# An antibody Fv against an acidic site on a Fusarium DUF4939 protein

A surface crowded with carboxylates and amides is comfortable in water, and a binder that covers it has to compensate for the water it displaces. That is the problem at this site on a DUF4939 domain-containing protein from Fusarium, where short helical stretches and loops present aspartates, glutamates, glutamines and threonines close together.

Target sequence: MMAEVQQLRTTIRNLQAQMNARPAATTNEGSNERDLGEALKPPKPEPFRGQAADVIPFLTRMKAHFRLYKNKLNTPTKKLLYTASLIQGDAKDWFEPILRDFLENDEEAQDQDTQNIFGNWDNFEQVLKDNFGVVNEE

Starting Fv: VH: EVQLVESGGGLVQPGGSLKLSCAASGFMFSSYPINWVRQAPGKGLEWVARIASKAYDSDTYYADSVKDRFTISRDDSKNTAYLQMNNLKTEDTAVYYCARIPRDDDDDSEYWGQGTLVTVSS VL: QTVVTQEPSLTVSPGGTVTLTCGSSTGAFTDGHRVNWVQQKPGQAPRGLIGSTNNRLSGTPARFSGSLLGGKAALTLSGVQPEDEAEYYCLLLYKNERVFGGGTKLTVL

Here is the predicted structure of the unmutated complex.
């Protein structure tokens, strides 16, 4: 788990350095059109299945993935929709009603809990820790 | 101290275009959906369009009566929402309001602008 | 296409109680429906009163209450004041739909 995170961070750092070294003459469509992950095609993050020991590693993998796709996953709702595909097992039972509310209702018709989660990634992190995390997360 | 101020209304011929503005102040504009609502003379309120908050990708929604002719947008750096109205018809004649309606069950706030008059006549 | 229906007009004496209703052409309102209420006086912009069916908005007098009653949304005024003479609209929020009712003109006599 720690080794996987360090490998991802090192990989991201090296790839960003590679991108920054490209000649200025290359055609640039802007940051909104090109993500590092589209060129590198990293493997999909491992799902979260509800184990307390996996909460922090899962959130770390998701944030690393968002850095590789920072243009395509550039709002909380896009991040949460992607993350929803990776919530499985016991965690899925908890998340399913929230996802259903989000998909069936637009913003002003959703419950507050749904808006808090889909409207702010930090809120999702805290709610995941509160529902599945270990007691001593400092 | 929350304010919404509409502008850009006026007289236009059928088939013409207008762009309305809704300038917002006193709240974090990018965090809220913005709605356009119109009221024809002597008539009731009609919901026209909505643009979601930035967190919801500023997704847009339209009443069937204006779909494909009207475009709602927002510029969060200017705290302003817009309603581009194309191919205007006489039945589009109304006072146009922008509004921030309650976002969820815990939101106890609602704000309306003063309205801007759009008149579509030959 | 959803139509939201309100009584066209109602009359109430000062100090009396009146209930305005808001119903849908597509059936009874359920827990997935939210209804807002706005007040509009002549020559003025609308003013929000009730959000999410029963949540009294900031600045709304306590004599106003919202509820779900018999598959319709209801706005109840208890102890009506002369300044409550206005037009009242309900706004249905259901999934991606936003539909105003036709409005109720409340006369206080």
């Amino acid at each position: 788990m720690m080794a996987e995170v360090q490998q991802l961070r090192t990989t991201i750092r090296n790839l960003q350095a590679q991108m920054n070294a490209r000649p200025a003459a290359t055609t640039n469509e802007g940051s909104n059109e090109r993500d590092l992950g589209e060129a590198l095609k990293p493997p999909k993050p491992e799902p979260f299945r509800g184990q307390a020991a996996d909460v922090i590693p899962f959130l770390t993998r998701m944030k690393a993935h968002f850095r590789l796709y920072k243009n395509k996953l550039n709002t909380p709702t896009k991040k949460l929709l992607y993350t929803a595909s990776l919530i499985q097992g016991d965690a899925k039972d908890w998340f399913e009603p929230i996802l259903r509310d989000f998909l069936e209702n637009d913003e002003e018709a959703q419950d507050q809990d749904t808006q808090n989660i889909f409207g702010n990634w930090d809120n999702f992190e805290q709610v995941l820790k509160d529902n599945f995390g270990v007691v001593n997360e400092e | 101290e929350v304010q919404l101020v509409e502008s850009g209304g006026g007289l236009v011929q059928p088939g013409g275009s207008l762009k309305l503005s809704c300038a917002a102040s006193g709240f974090m504009f990018s965090s809220y959906p913005i709605n356009w609502v119109r009221q024809a003379p002597g008539k009731g309120l009609e919901w026209v369009a909505r643009i979601a908050s930035k967190a919801y990708d500023s997704d847009t929604y339209y009443a069937d009566s204006v779909k494909d002719r009207f475009t709602i947008s927002r510029d969060d750096s200017k705290n302003t929402a817009y309603l581009q109205m194309n191919n205007l018809k006489t039945e589009d004649t109304a006072v146009y309001y922008c509004a921030r309606i309650p976002r969820d069950d815990d939101d106890d706030s609602e704000y309306w602008g003063q309205g801007t008059l759009v008149t579509v006549s030959s | 296409q959803t139509v939201v229906t309100q009584e066209p007009s109602l009359t109430v004496s000062p100090g009396g109680t009146v209930t305005l209703t808001c119903g849908s052409s597509t059936g009874a309102f359920t827990d997935g429906h939210r209804v807002n209420w706005v007040q509009q006086k002549p020559g003025q912009a609308p003013r929000g009163l009730i959000g999410s069916t029963n949540n009294r908005l900031s600045g709304t007098p306590a004599r106003f209450s919202g509820s779900l009653l018999g598959g319709k949304a209801a706005l109840t005024l208890s102890g009506v004041q002369p300044e409550d003479e206005a037009e009242y609209y309900c706004l249905l929020l259901y999934k991606n739909e936003r539909v105003f009712g036709g409005g109720t003109k409340l006369t206080v006599l």

All structures and binding effects here are model predictions, and experiments might show something different. Numbering runs sequentially along each chain and follows no antibody scheme. Binder residues are marked VH or VL. Each design adds a mutation to the template, meaning the best design so far, and is compared with it.

## CDR-L3 and CDR-H2 around the acidic stretch

VL L93Q puts an amide in place of a CDR-L3 leucine that rests against target E108. Relative to the template, this design probably binds far worse. It yields no reliable pose, so its contacts are unknown. One possibility is that leucine gives the glutamate's methylene groups a nonpolar surface that glutamine cannot supply.

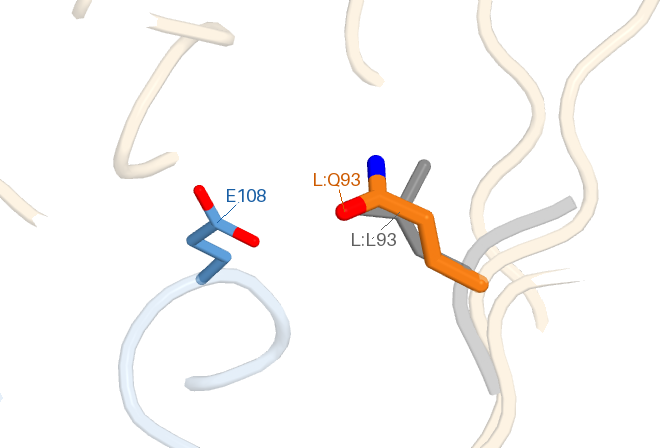
VL L93Q beside target E108, with the old side chain in gray, the new one in orange and the target in blue. Here and below, any dashes link polar atoms that lie close in one sampled model; the description keeps to bonds found in a majority of the models.

VH A52K places a long cationic side chain in CDR-H2, where alanine only grazes target E107. The prediction for this mutation is weaker binding than the template's. The complex cannot be placed with confidence. Although lysine complements the nearby acids in charge, the position may have room only for something small.

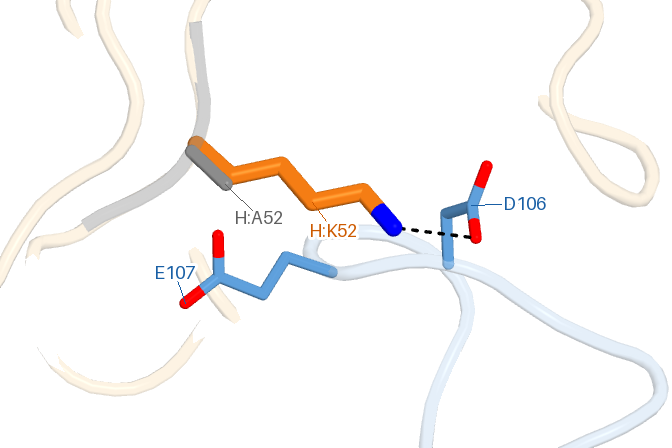
VH A52K with target D106 and E107.

VL R98K exchanges one cation for another in CDR-L3, where arginine forms salt bridges with target D106 and E108. With this mutation in place, binding is expected to increase, and the design becomes the template. Lysine keeps those bridges and also lies against target E108. Elsewhere, VH Y56 meets target F118 and the VL K95 backbone hydrogen-bonds to target N105, while VH R50 loses its bridge to target E108. The compact ammonium group may fit among these acids more easily than a broad guanidinium.

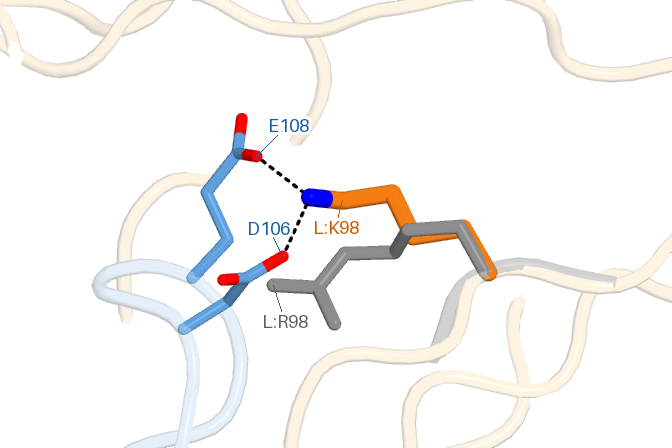
VL R98K with target D106 and E108, the old binder superimposed on the new pose.

VH A55G removes the methyl from a CDR-H2 residue that touches target P76 and G119 and hydrogen-bonds to target T77 through its backbone. On evaluation, the design is predicted to bind far more weakly than the template. No dependable pose emerges. Glycine plausibly costs both the close packing and the backbone restraint that keeps those hydrogen bonds aligned.

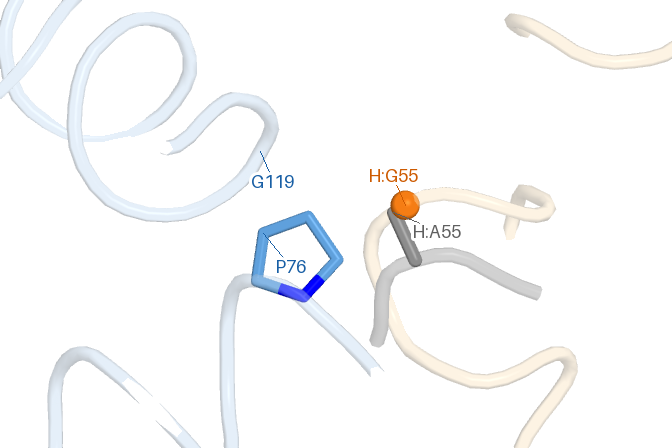
VH A55G with target P76 and G119.

## The tip of CDR-L3

VL N96R replaces an asparagine that brushes target E104, N105 and D106. Relative to the template, it probably binds far worse. The pose is too uncertain for contacts to explain the loss, but nearby acids are evidently not reason enough to add a positive charge.

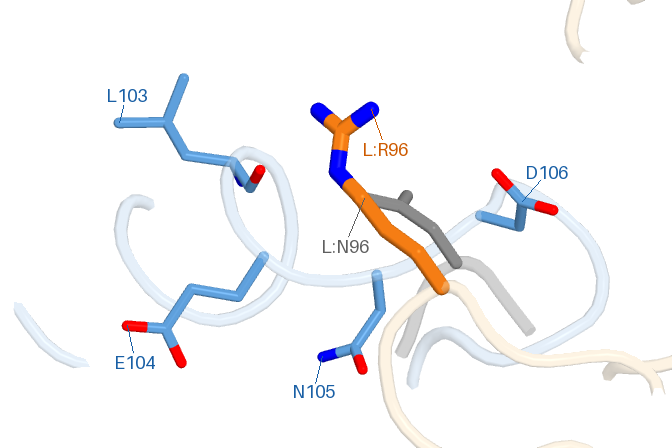
VL N96R, overlaid on the earlier design's pose, with target L103, E104, N105 and D106.

VL N96G removes the same side chain, along with its light contact with target E104, N105 and D106. The computed call is greatly weakened binding compared with the template. Again there is no trustworthy pose. Glycine may loosen the loop, and it leaves little surface to offer the target.

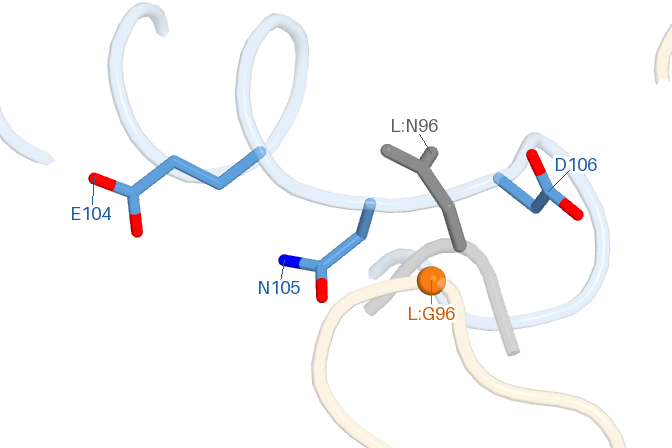
VL N96G, overlaid on the earlier design's pose, with target E104, N105 and D106.

VL N96D keeps the shape of the asparagine skimming target E104, N105 and D106 but adds a negative charge. Once this change is made, binding is expected to fall far below the template's. The pose shifts, and the aspartate makes only glancing contact with target E104 and D106. Repulsion between carboxylates is a likely cause.

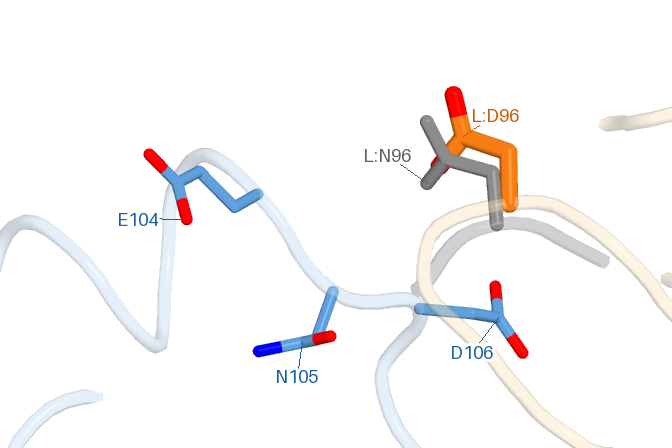
VL N96D with target E104, N105 and D106.

## CDR-H1 and the flank of CDR-H2

VH S31D adds an acid in CDR-H1, at a serine with no persistent target contact. This design is predicted to bind much more weakly than the template. The aspartate also finds no steady partner, and the Fv adopts a different pose. Direct contacts do not explain the result, though longer-range repulsion from the acidic site could contribute.

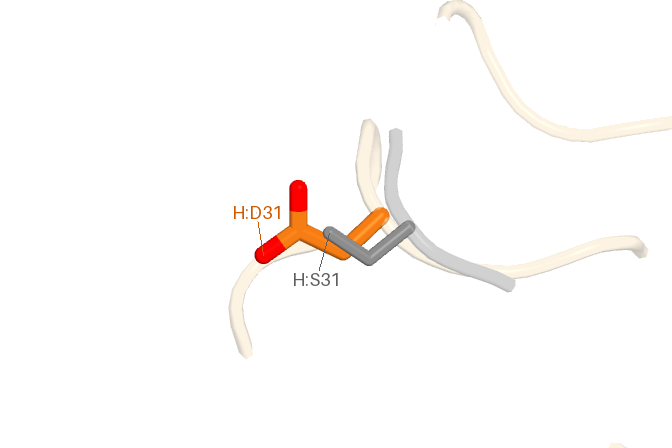
VH S31D, the old binder superimposed on the new pose, with no target residue near enough to draw.

VH D57R reverses the charge of a CDR-H2 aspartate that hydrogen-bonds to target T75 and sits against target T75 and K78. Relative to the template, it probably binds far worse. No pose is convincing. This corner of the site carries a lysine, so arginine may introduce repulsion while removing an acceptor for the threonine.

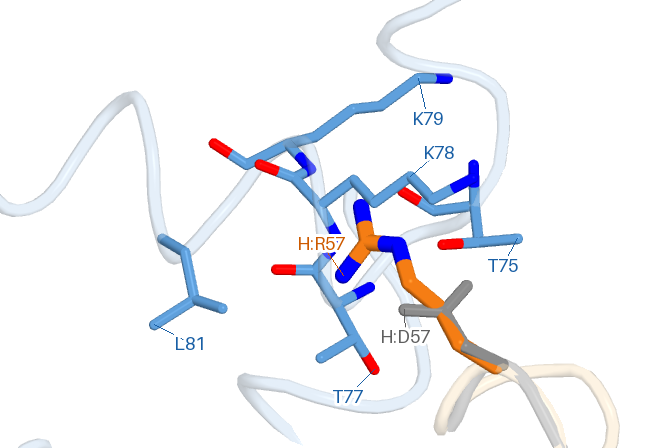
VH D57R, overlaid on the earlier design's pose, with target T75, T77, K78, K79 and L81.

VH Y32F takes the hydroxyl off a CDR-H1 tyrosine that has no lasting contact with the target. Predicted binding is essentially unchanged, and the template stays. Phenylalanine likewise makes no steady contact, and the backbone hydrogen bond from VL K95 to target N105 disappears. Neither that bond nor the hydroxyl seems to matter much.

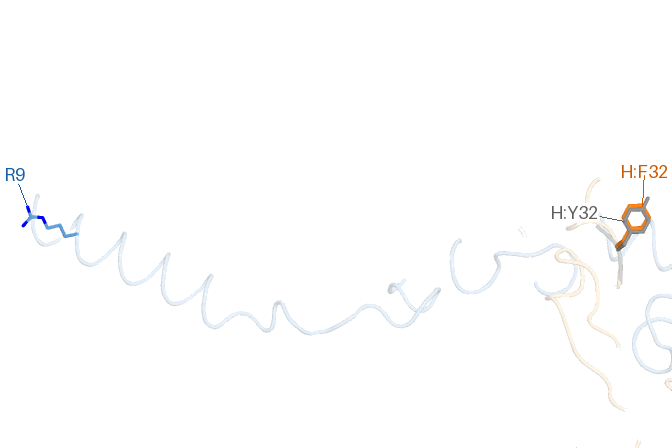
VH Y32F with target R9.

VH P33V changes the neighbouring proline, which lies against target E107 and E108. With valine here, binding is expected to increase over the template, and the mutation is carried forward. Valine touches the same glutamates, and the bond from VL K95 to target N105 is lost here too. The contacts do not account for the gain, which might come from a better side-chain fit or a less constrained backbone.

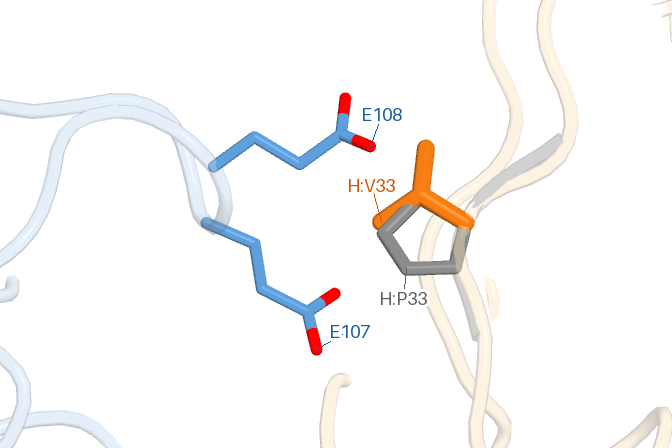
VH P33V with target E107 and E108, the old binder superimposed on the new pose.

## The CDR-L3 and CDR-H2 edges

VL N96F introduces an aromatic ring where asparagine, in the current template, hydrogen-bonds to the backbone of target D106. On evaluation, this design is predicted to bind more strongly, and it becomes the template. The ring packs along target E104, N105 and D106. Meanwhile VH N35 loses its hydrogen bond to target E108, and VL K98 its salt bridge to target D106. A broad, neutral face may suit this stretch, which would fit the poor predictions for charged arginine and aspartate and for glycine, although those were made on an earlier template.

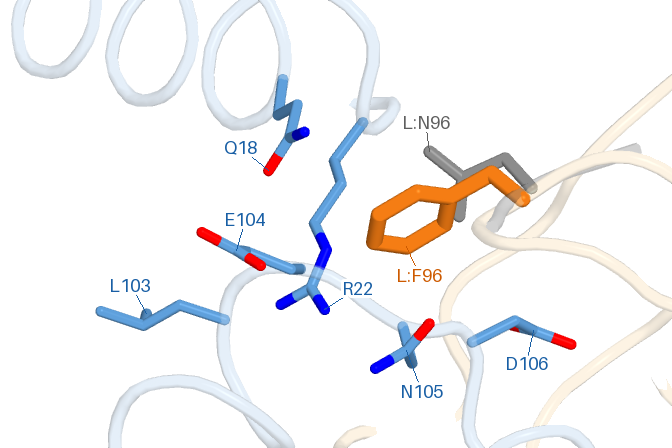
VL N96F with target Q18, R22 and L103 through D106, the old binder superimposed on the new pose.

VH D57P replaces the aspartate that now hydrogen-bonds to target T75 and T77 and contacts target K78. The computed call is weakened binding relative to the template. Proline retains only packing against target T75. VH N35 regains its bond to target E108, while VH R50 stops packing against target D106. As with arginine, the likely cost is the loss of a carboxylate suited to threonine hydroxyls and a nearby lysine.

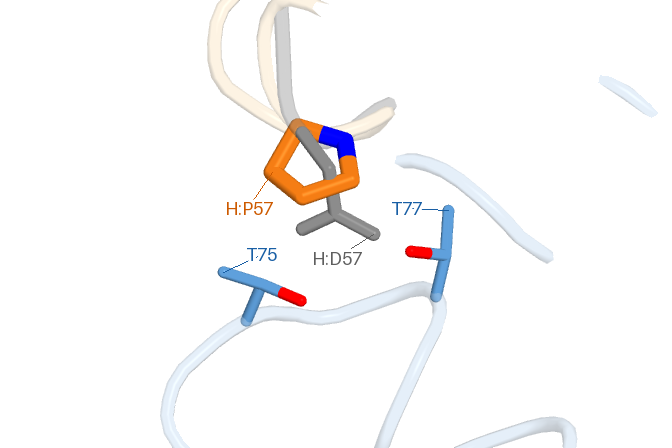
VH D57P with target T75 and T77, the old binder superimposed on the new pose.

## CDR-H3 and the target glutamines

VH D106N neutralizes a CDR-H3 aspartate that touches and hydrogen-bonds to target Q112. With this mutation, binding is expected to stay about level, so the template is retained. Asparagine makes the same contacts, suggesting that the glutamine does not need a charged partner.

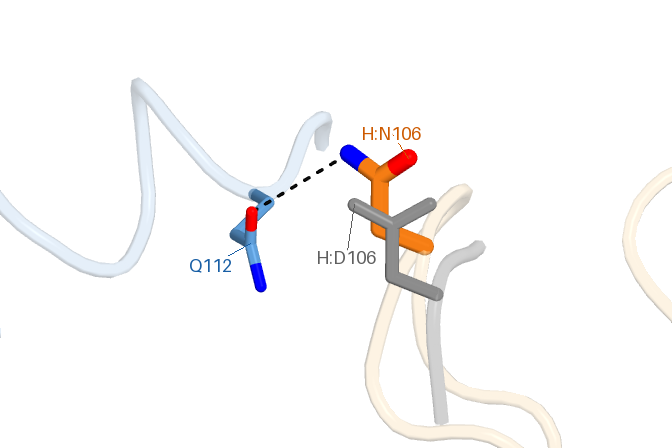
VH D106N with target Q112.

VH D104N makes the same exchange at an aspartate that leans on target Q112. This design is predicted to bind more strongly than the template and replaces it. Asparagine keeps that contact and adds a hydrogen bond to target Q115. VH R103 also gains packing against target E107, while VL R34 loses a hydrogen bond to the backbone of target Q110. An amide can donate hydrogen bonds as well as accept them, which may help here, as may shedding a negative charge near an acidic surface.

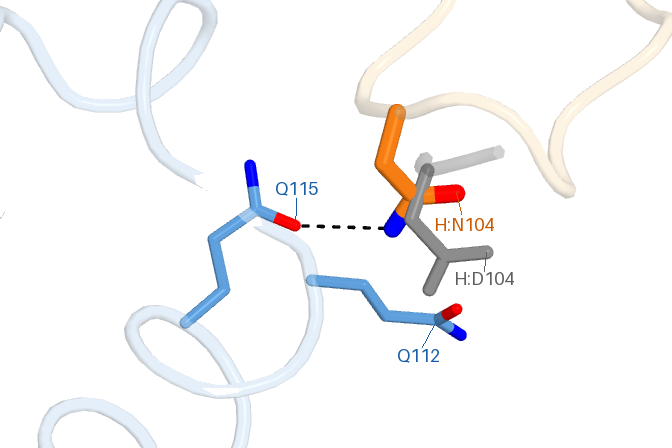
VH D104N with target Q112 and Q115.

VH D106Y puts a large aromatic residue in place of the aspartate that packs with and hydrogen-bonds to target Q112. Relative to the template, it probably binds about the same, and it is not carried forward. Tyrosine rests on target Q112 without the hydrogen bond. Either that bond contributes little or the ring's packing makes up for it.

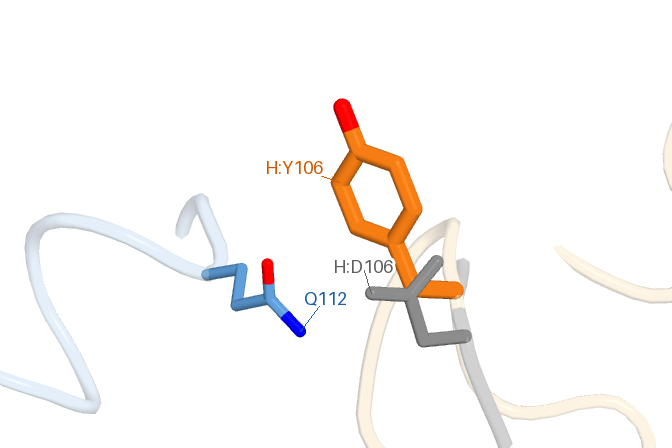
VH D106Y with target Q112.

## The whole interface

The best design overall is VL R98K + VH P33V + VL N96F + VH D104N. It is predicted to bind far better than the starting Fv, and its interface is modelled with confidence.

Final Fv: VH: EVQLVESGGGLVQPGGSLKLSCAASGFMFSSYVINWVRQAPGKGLEWVARIASKAYDSDTYYADSVKDRFTISRDDSKNTAYLQMNNLKTEDTAVYYCARIPRNDDDDSEYWGQGTLVTVSS VL: QTVVTQEPSLTVSPGGTVTLTCGSSTGAFTDGHRVNWVQQKPGQAPRGLIGSTNNRLSGTPARFSGSLLGGKAALTLSGVQPEDEAEYYCLLLYKFEKVFGGGTKLTVL

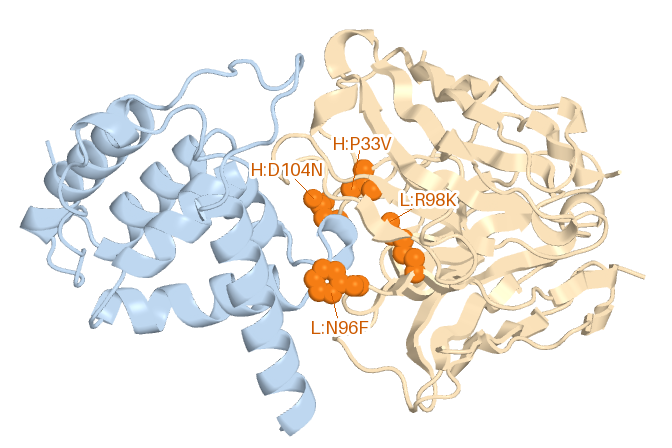
The final complex, with the target in pale blue, the binder in pale orange and the side chains that differ from the start as orange spheres.

At the acidic centre, the predictions favor well-placed cations with uncharged packing around them. Salt bridges join VH R50 to target D106, VH R103 to target E107, VL K98 to target E108 and VL R34 to target D111. Of these positions only VL 98 is varied, and there lysine is preferred to arginine. The packing comes from valine at VH 33 and phenylalanine at VL 96, together with the untested VH Y56 and VH I101. Leucine is also preferred to glutamine at VL 93, although it is not among the final model's main contacts.

Around target T75 to K78, the predictions favor alanine at VH 55, for close packing and backbone hydrogen bonds, and aspartate at VH 57, facing the threonines and lysine. Near target Q112 and Q115 they favor a neutral amide at VH 104, while VH 106 accepts aspartate, asparagine or tyrosine about equally.

The predictions argue against glycine at VH 55 or VL 96, new acids at VH 31 or VL 96, and arginine or proline at VH 57. They also disfavor lysine at VH 52 and arginine at VL 96, despite the neighbouring carboxylates. Against this target, they favor keeping positive charge where it already forms salt bridges and refining the surrounding fit with neutral side chains.